Fitting a nanobody to a basic, partly hydrophobic face of a TrmB domain

Arginine and lysine are awkward to bind: their tips are charged and well solvated, while their long stems are greasy. This site mixes both with exposed aliphatic and aromatic side chains, so a binder has to bury carbon without stranding charge. The target was a TrmB N-terminal domain-containing transcription regulator from the TACK group. Every structure and binding outcome here was computed, and none was measured.

Target sequence: MVGTMNILSVALKLLGMGRGEERLARHIYRKCGCTVSEIEKELKISRRTIYKNLIKLVKVGIVRRIPSEVNGRLAYMYHPLSSKELADLIKSRLDEVLGREEDVDSGTG

Starting nanobody: EVQLQASGGGLVQAGGSLRLSCAASGSTDGILTMAWYRQSPGKERELVAKSGGGRITYADSVKGRFTISNDAAKNTVDLQMNSLKPEDTAVYYCNAEHLDLDDEPGPSQHVWGQGTQVTVSS

Co-folded model of the target and the binder:
């Protein structure tokens, strides 16, 4: 829990996230999940900027995009990973950089 | 909108290798996942490999032989196919799962590339 924010900081740097993505990720992790409407209200940034930065976080897997319902309408909740899931993400990325998956592939490439 | 261009298919002897490449163009900022599917004659299209959300998924039949890799800077996804078997003969299709960022994102949509034939001779 306290260590999750430290692990998040490592993941953000390893995956090449910038300041906008980092601000968003830290907010989502502190809130233990939020909608775009909540982010917009709380951080006072435009929806367009939120979606652009948020999609990067979803693409790299730092944040999960979960279907939910708000006022009878489909909406998406953007949810943190657990510390274990973050650690696994970091290990997977490090394995990729260090060539661990290529060892399994016998150096094809 | 997103457009996908697949390349790299061909004829290869059993035990050989091929590398497929798929390039995405257009509104690529909304792409969540990229994947390779294949369809053999008389069978349904099946997932071969998928990459997105920090996860990679392989069909059991290709694990250890095929490797999917993304190049986010080029918006490409490659499929390295090693130790090819006659059973891998199929039309291979690139797929992208995409969100439209102009409106509040709803359910994602799938975009398909043209098929590329892979033929593995015994």
């Amino acid at each position: 829990m306290v260590g999750t924010m430290n692990i998040l900081s490592v993941a953000l740097k390893l995956l090449g996230m910038g300041r906008g993505e980092e601000r968003l990720a830290r907010h989502i992790y502190r809130k233990c999940g939020c909608t775009v409407s909540e982010i917009e209200k709380e951080l006072k940034i435009s929806r367009r900027t939120i979606y652009k930065n948020l999609i990067k976080l979803v693409k790299v897997g730092i944040v999960r995009r979960i279907p939910s319902e708000v006022n009878g309408r489909l909406a998406y909740m953007y949810h943190p990973l657990s510390s274990k899931e973050l650690a696994d993400l970091i290990k997977s990325r490090l394995d990729e950089v260090l060539g661990r998956e290529e060892d399994v592939d016998s150096g094809t490439g | 909108e997103v457009q996908l261009q697949a390349s790299g298919g061909g004829l290869v002897q059993a035990g050989g290798s091929l590398r497929l490449s798929c390039a995405a163009s257009g509104s690529t900022d909304g792409i969540l996942t990229m994947a390779w599917y294949r369809q053999s004659p008389g069978k349904e299209r099946e997932l071969v490999a998928k990459s997105g959300g920090g996860r990679i998924t392989y069909a059991d039949s290709v694990k250890g032989r095929f490797t999917i890799s993304n190049d986010a800077a080029k918006n490409t996804v490659d499929l390295q196919m090693n130790s090819l078997k006659p059973e891998d003969t199929a039309v291979y299709y690139c797929n992208a799962e995409h969100l439209d960022l102009d409106d509040e994102p709803g359910p994602s949509q799938h975009v398909w590339g043209q098929g590329t034939q892979v033929t593995v001779s015994s």

Numbering is sequential along each chain, with no antibody scheme. In the starting model, the nanobody's CDR1 and CDR2 met target I55 and K59, while CDR3 reached R47, R48, Y51, I55, R65 and L74. Each variant was made from the current lead, initially this design, and compared with it. All substitutions are in the binder.

L32V+G106D produced a large predicted loss. In CDR1, L32 had rested against target I55, and in CDR3 the G106 backbone had hydrogen-bonded to target R65. The variant could not be placed reliably. Valine has less reach and aspartate restricts a backbone more than glycine, so either could have been responsible.

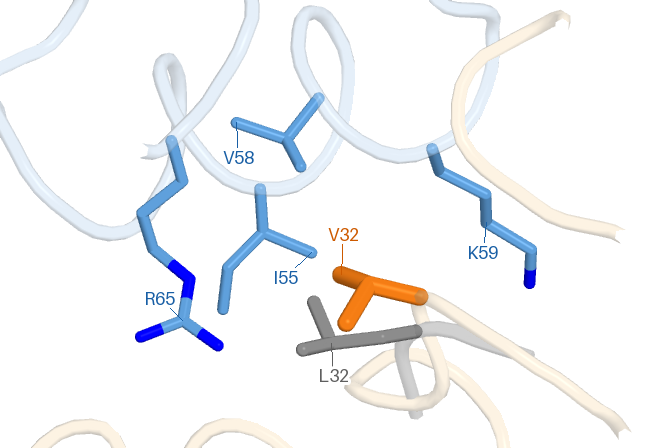
L32V near target I55, V58, K59 and R65, with the old side chain gray, the new one orange and target residues blue. Only one of the repeated predictions is pictured each time, with dashes for its possible hydrogen bonds; only those that persist from model to model count as bonds in the text.

L101V gave a predicted gain and became the current lead. Both side chains lay against target I55, so the smaller, branched valine may simply have seated CDR3 better. The contacts do not really explain it, since the only addition was binder R55 approaching the like-charged target R64.

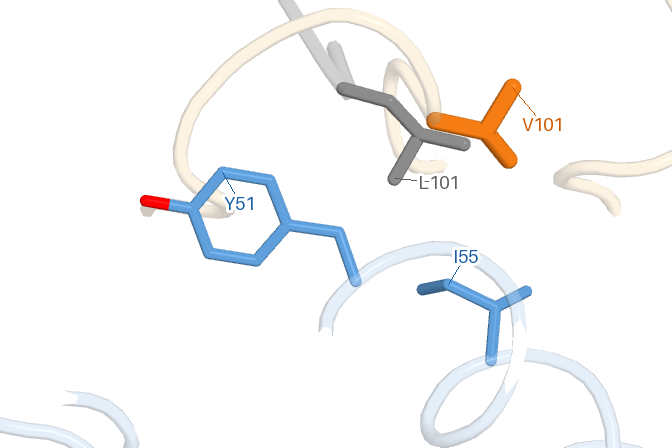
L101V beside target Y51 and I55.

With R55E, the predicted loss was large. Reversing this CDR2 charge might have relieved repulsion from target R64, yet no dependable binding mode remained. The target also has the acidic E85 nearby, so the local electrostatics may be more mixed than one pair suggests.

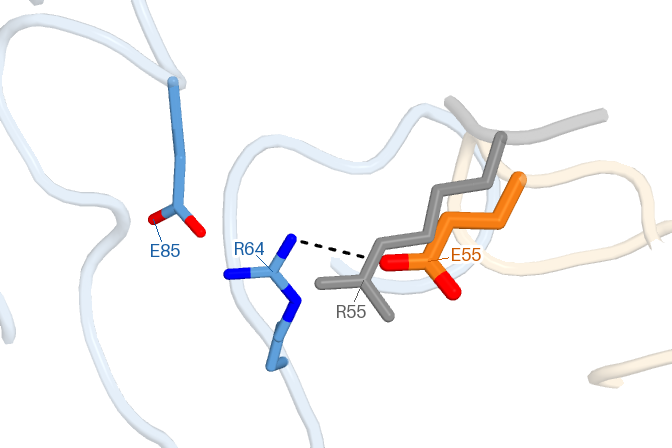
R55E with target R64 and E85.

P105I led to a large predicted loss. The CDR3 proline had leaned on target Y51, and with isoleucine the complex became uncertain. Both are nonpolar, so a change in loop shape is a plausible cause in this background.

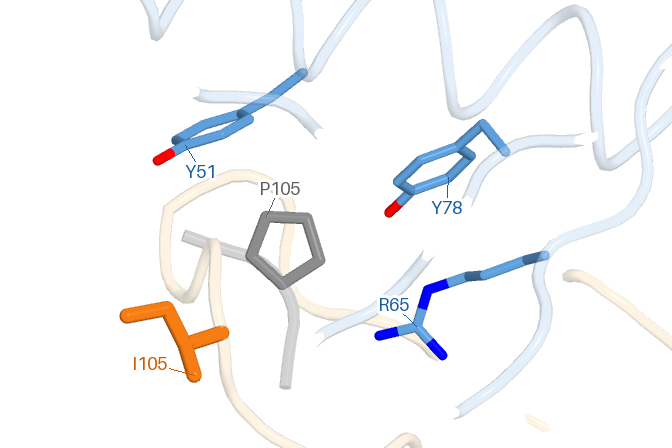
P105I laid onto the earlier design's pose, near target Y51, R65 and Y78.

For D102S, the result was a predicted loss. The CDR3 aspartate had formed a salt bridge with target R48, whereas serine only grazed target Y51, and binder V101 came off target I55. Losing the charge probably loosened this stretch of loop.

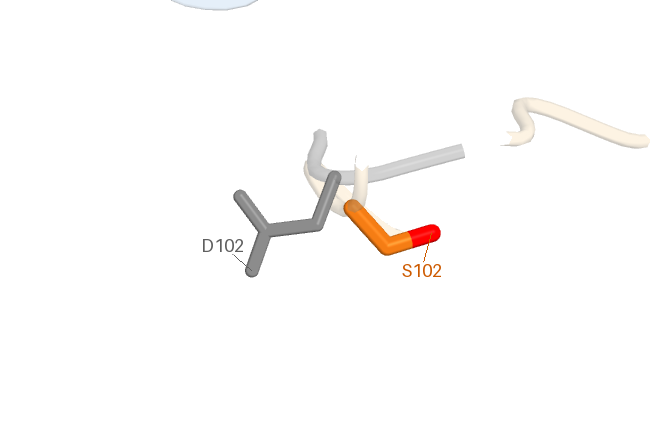
D102S with the old binder laid onto the new pose, and no target residue close enough to draw.

G30W+G53E brought a large predicted loss. G30 in CDR1 had only brushed target I55, while G53 in CDR2 had made a backbone-to-backbone hydrogen bond with target K59. No trustworthy placement survived. New side chains could obstruct such a close approach, though the two effects cannot be separated.

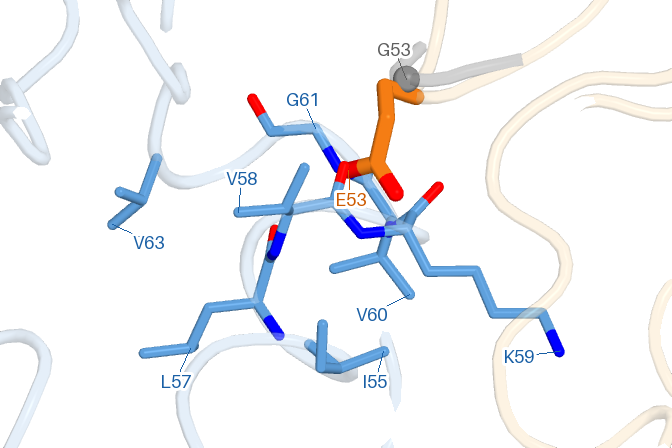
G53E laid onto the earlier design's pose, near target V58, K59, V60 and G61.

L99I left predicted binding about level and was not kept. Like leucine, isoleucine at this CDR3 position contacted target I55 and R65, as suits an aliphatic group of equal size. The salt bridge from binder D102 to target R48 disappeared, so that pair alone did not decide the outcome.

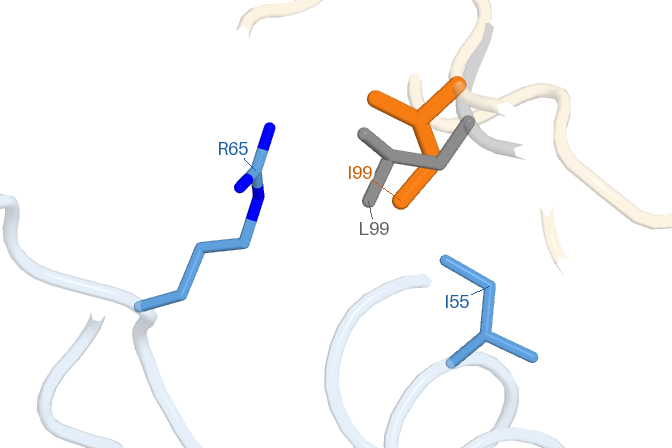
L99I beside target I55 and R65.

L99F came out as a large predicted loss. Leucine's contacts with target I55 and R65 gave way to an unresolved complex. A broad, rigid ring probably fitted this spot less readily than an aliphatic chain.

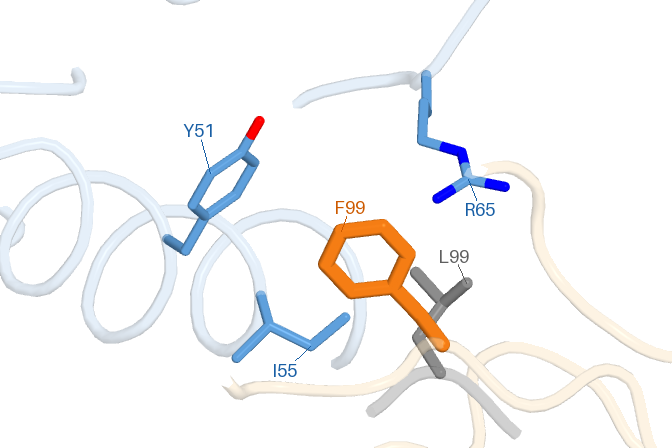
L99F among target Y51, I55 and R65.

The CDR1 pair D29L+L32F showed a large predicted loss. In the current lead, D29 lightly touched target I55 and K59, and L32 lightly touched I55 and V58. Extra hydrophobic surface yielded no credible interface, perhaps because of the added bulk or the removal of an acid near lysine.

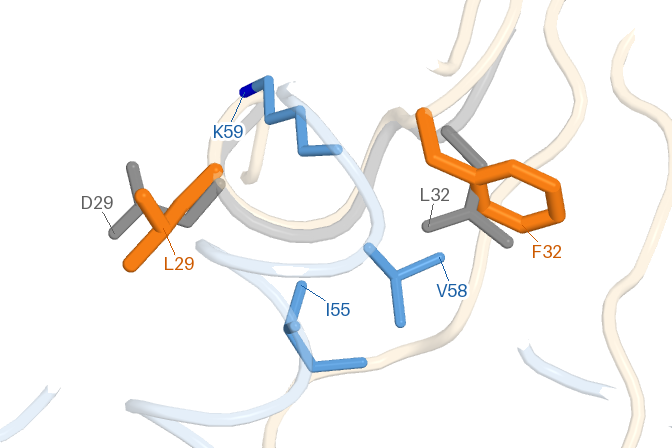
D29L+L32F laid onto the earlier design's pose, near target I55, V58 and K59.

D29Q+L99Y resulted in a large predicted loss. The variant had no well-defined placement to replace D29's glancing contacts or L99's seat against target I55 and R65. Tyrosine may have shared phenylalanine's difficulty, but glutamine's part is unknown.

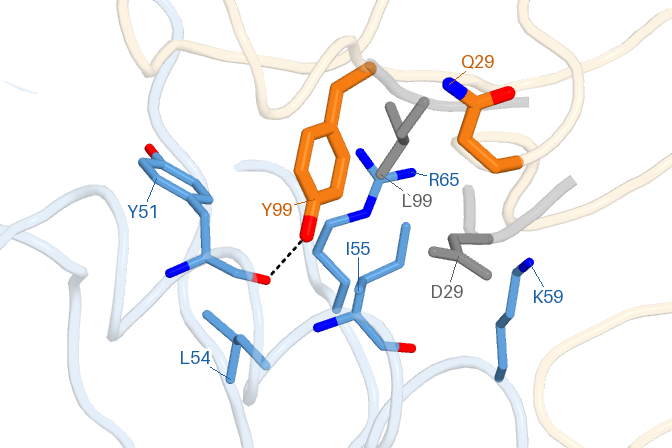
D29Q+L99Y with target Y51, I55, K59 and R65.

P105R caused a large predicted loss. Proline's contact with target Y51 was gone, along with any settled orientation. Arginine both freed the backbone and brought positive charge toward target R65, and either may have hurt.

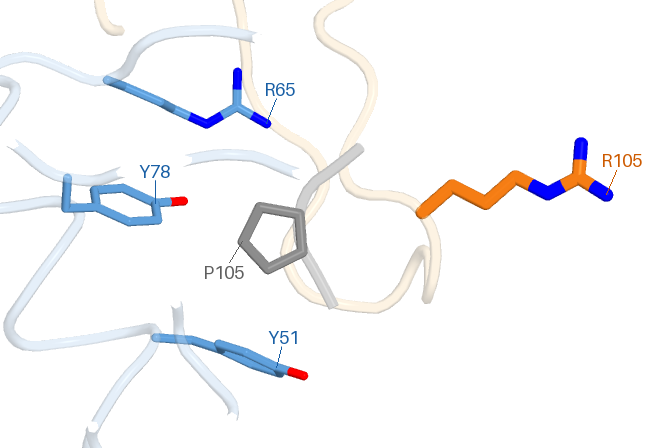
P105R laid onto the earlier design's pose, near target Y51, R65 and Y78.

P107R delivered a predicted gain and joined L101V in the current lead. This CDR3 arginine kept proline's contact with target L74, presumably through its stem. Binder L32 now nestled against target I55, V58 and R65, while V101 gave up target I55 and P105 gave up target Y51. That pattern suggests the binder had shifted to a better overall fit.

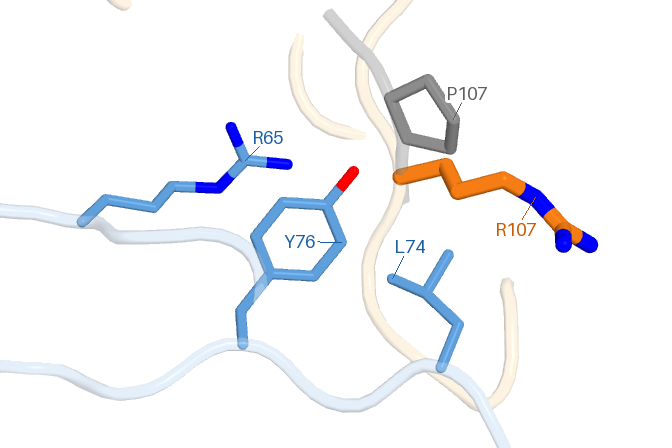
P107R with target R65, L74 and Y76.

V101P+S108G ended in a large predicted loss. In CDR3, V101 had by then been lying on target Y51, and S108 had skimmed target R65. The variant found no reliable position. Stiffening one point and loosening another may have distorted the loop.

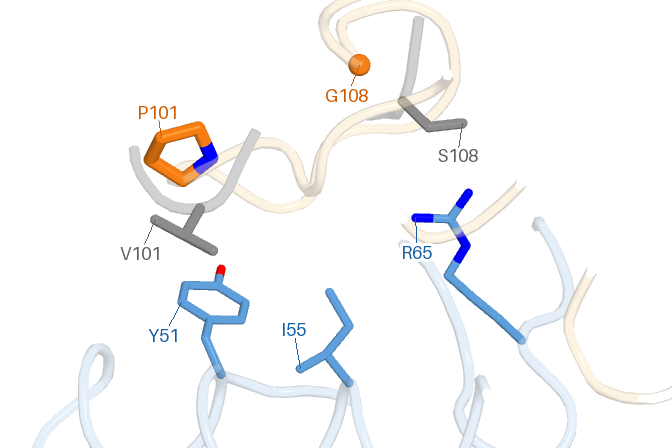
V101P+S108G with target Y51, I55 and R65.

For G53Y, the predicted loss was large. Glycine had supplied the backbone hydrogen bond to target K59, and with tyrosine the binding mode was undetermined. This single substitution suggests that the CDR2 turn needs glycine's small size or backbone freedom.

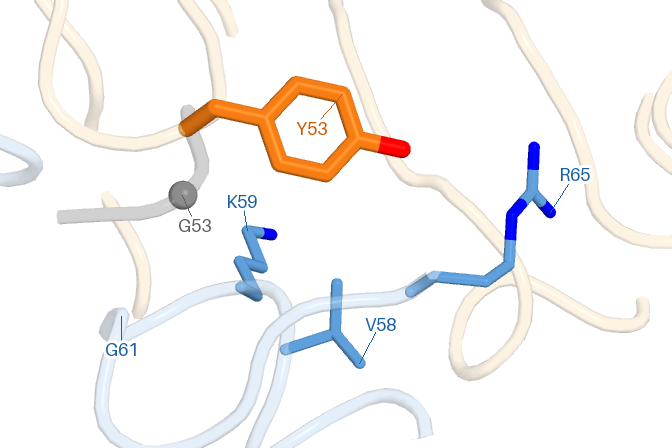
G53Y near target V58, K59, G61 and R65.

H98W+P105I gave a predicted gain, and both were carried forward. Neither residue at CDR3 position 98 had a persistent target contact. I105 kept the contact with target L74 that proline had by then acquired, and added a backbone hydrogen bond to target Y51. Binder G106 also bonded to Y51 and S108 to target R65, while R107 left L74. Since P105I alone had been a loss earlier, its effect probably depended on R107, W98 or both, and neither new substitution can take sole credit.

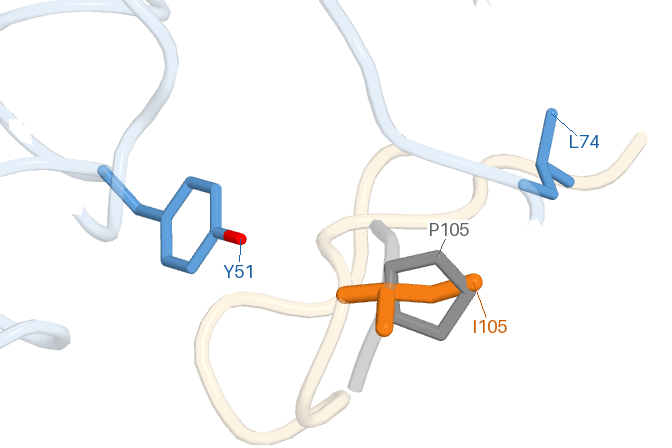
P105I beside target Y51 and L74.

L32N+Y58D incurred a large predicted loss. L32 had covered target I55, V58 and R65, whereas binder Y58 in CDR2 had no lasting contact. The complex could no longer be modelled with confidence. A polar amide on that greasy patch is a likely cause, though Y58D may have contributed.

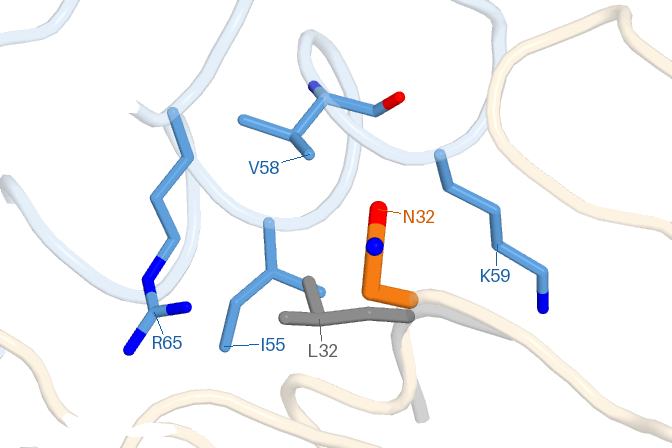
L32N laid onto the earlier design's pose, near target I55, V58, K59 and R65.

Y58W+L99F registered a predicted loss. Binder position 58 still made no consistent contact, and F99 retained leucine's contacts with target Y51, I55 and R65. Binder V101 gained target K52 and the E104 backbone bonded to Y51, but L32 lost target R65 and G54 lost its backbone bond to target K59. Here the ring was accommodated, possibly by displacing CDR1 and CDR2, although W58's role was not isolated.

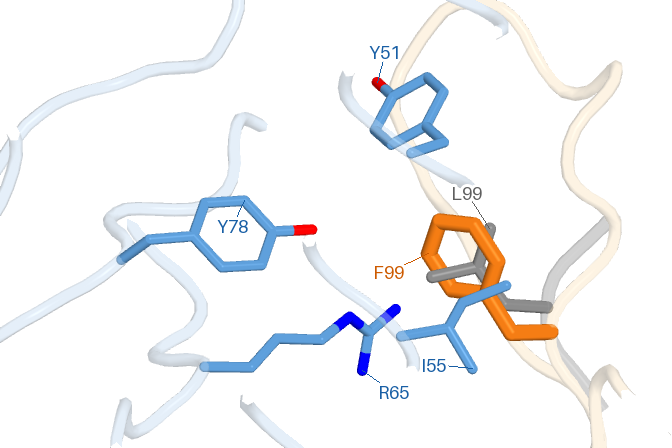
L99F among target Y51, I55, R65 and Y78.

The best design overall was H98W+L101V+P105I+P107R, with a large predicted gain over the start and a confidently modelled interface.

Final nanobody: EVQLQASGGGLVQAGGSLRLSCAASGSTDGILTMAWYRQSPGKERELVAKSGGGRITYADSVKGRFTISNDAAKNTVDLQMNSLKPEDTAVYYCNAEWLDVDDEIGRSQHVWGQGTQVTVSS

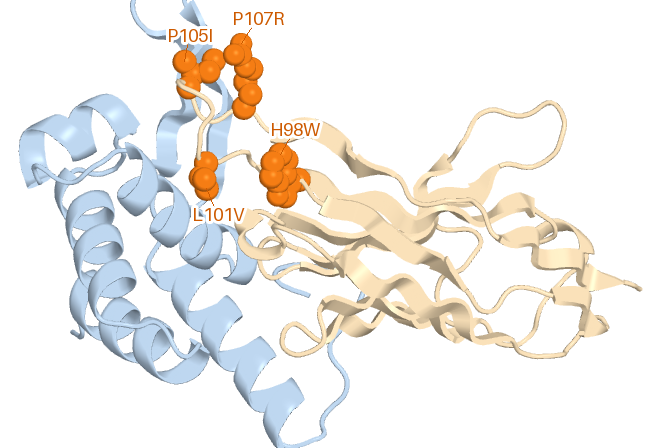
The final complex, with the target pale blue, the binder pale orange and side chains that differ from the start as orange spheres.

For this target, the predictions favor moderate-sized aliphatic side chains over the patch formed by Y51, I55, V58 and the R65 stem: leucine at binder position 32, leucine or isoleucine at 99, and valine at 101. They favor glycine at 53, which together with G54 brought the CDR2 backbone against target K59. Acids suited the basic residues in the final model, with binder D102 pairing with target R48 and E97 with R65, although E97 was never varied. The backbone of binder 104 to 106 bonded to target R47, Y51 and R65, helped by the S108 bond to R65. Arginine was preferred to proline at 107, and isoleucine at 105 was favored only alongside R107 and W98.

The predictions argue against aromatic rings at binder 99, bulk at 53, arginine at 105 and removing the acid at 102. Changes at 32 always accompanied losses, though never tested alone. They also argue against reversing binder R55 merely because it sits near another arginine.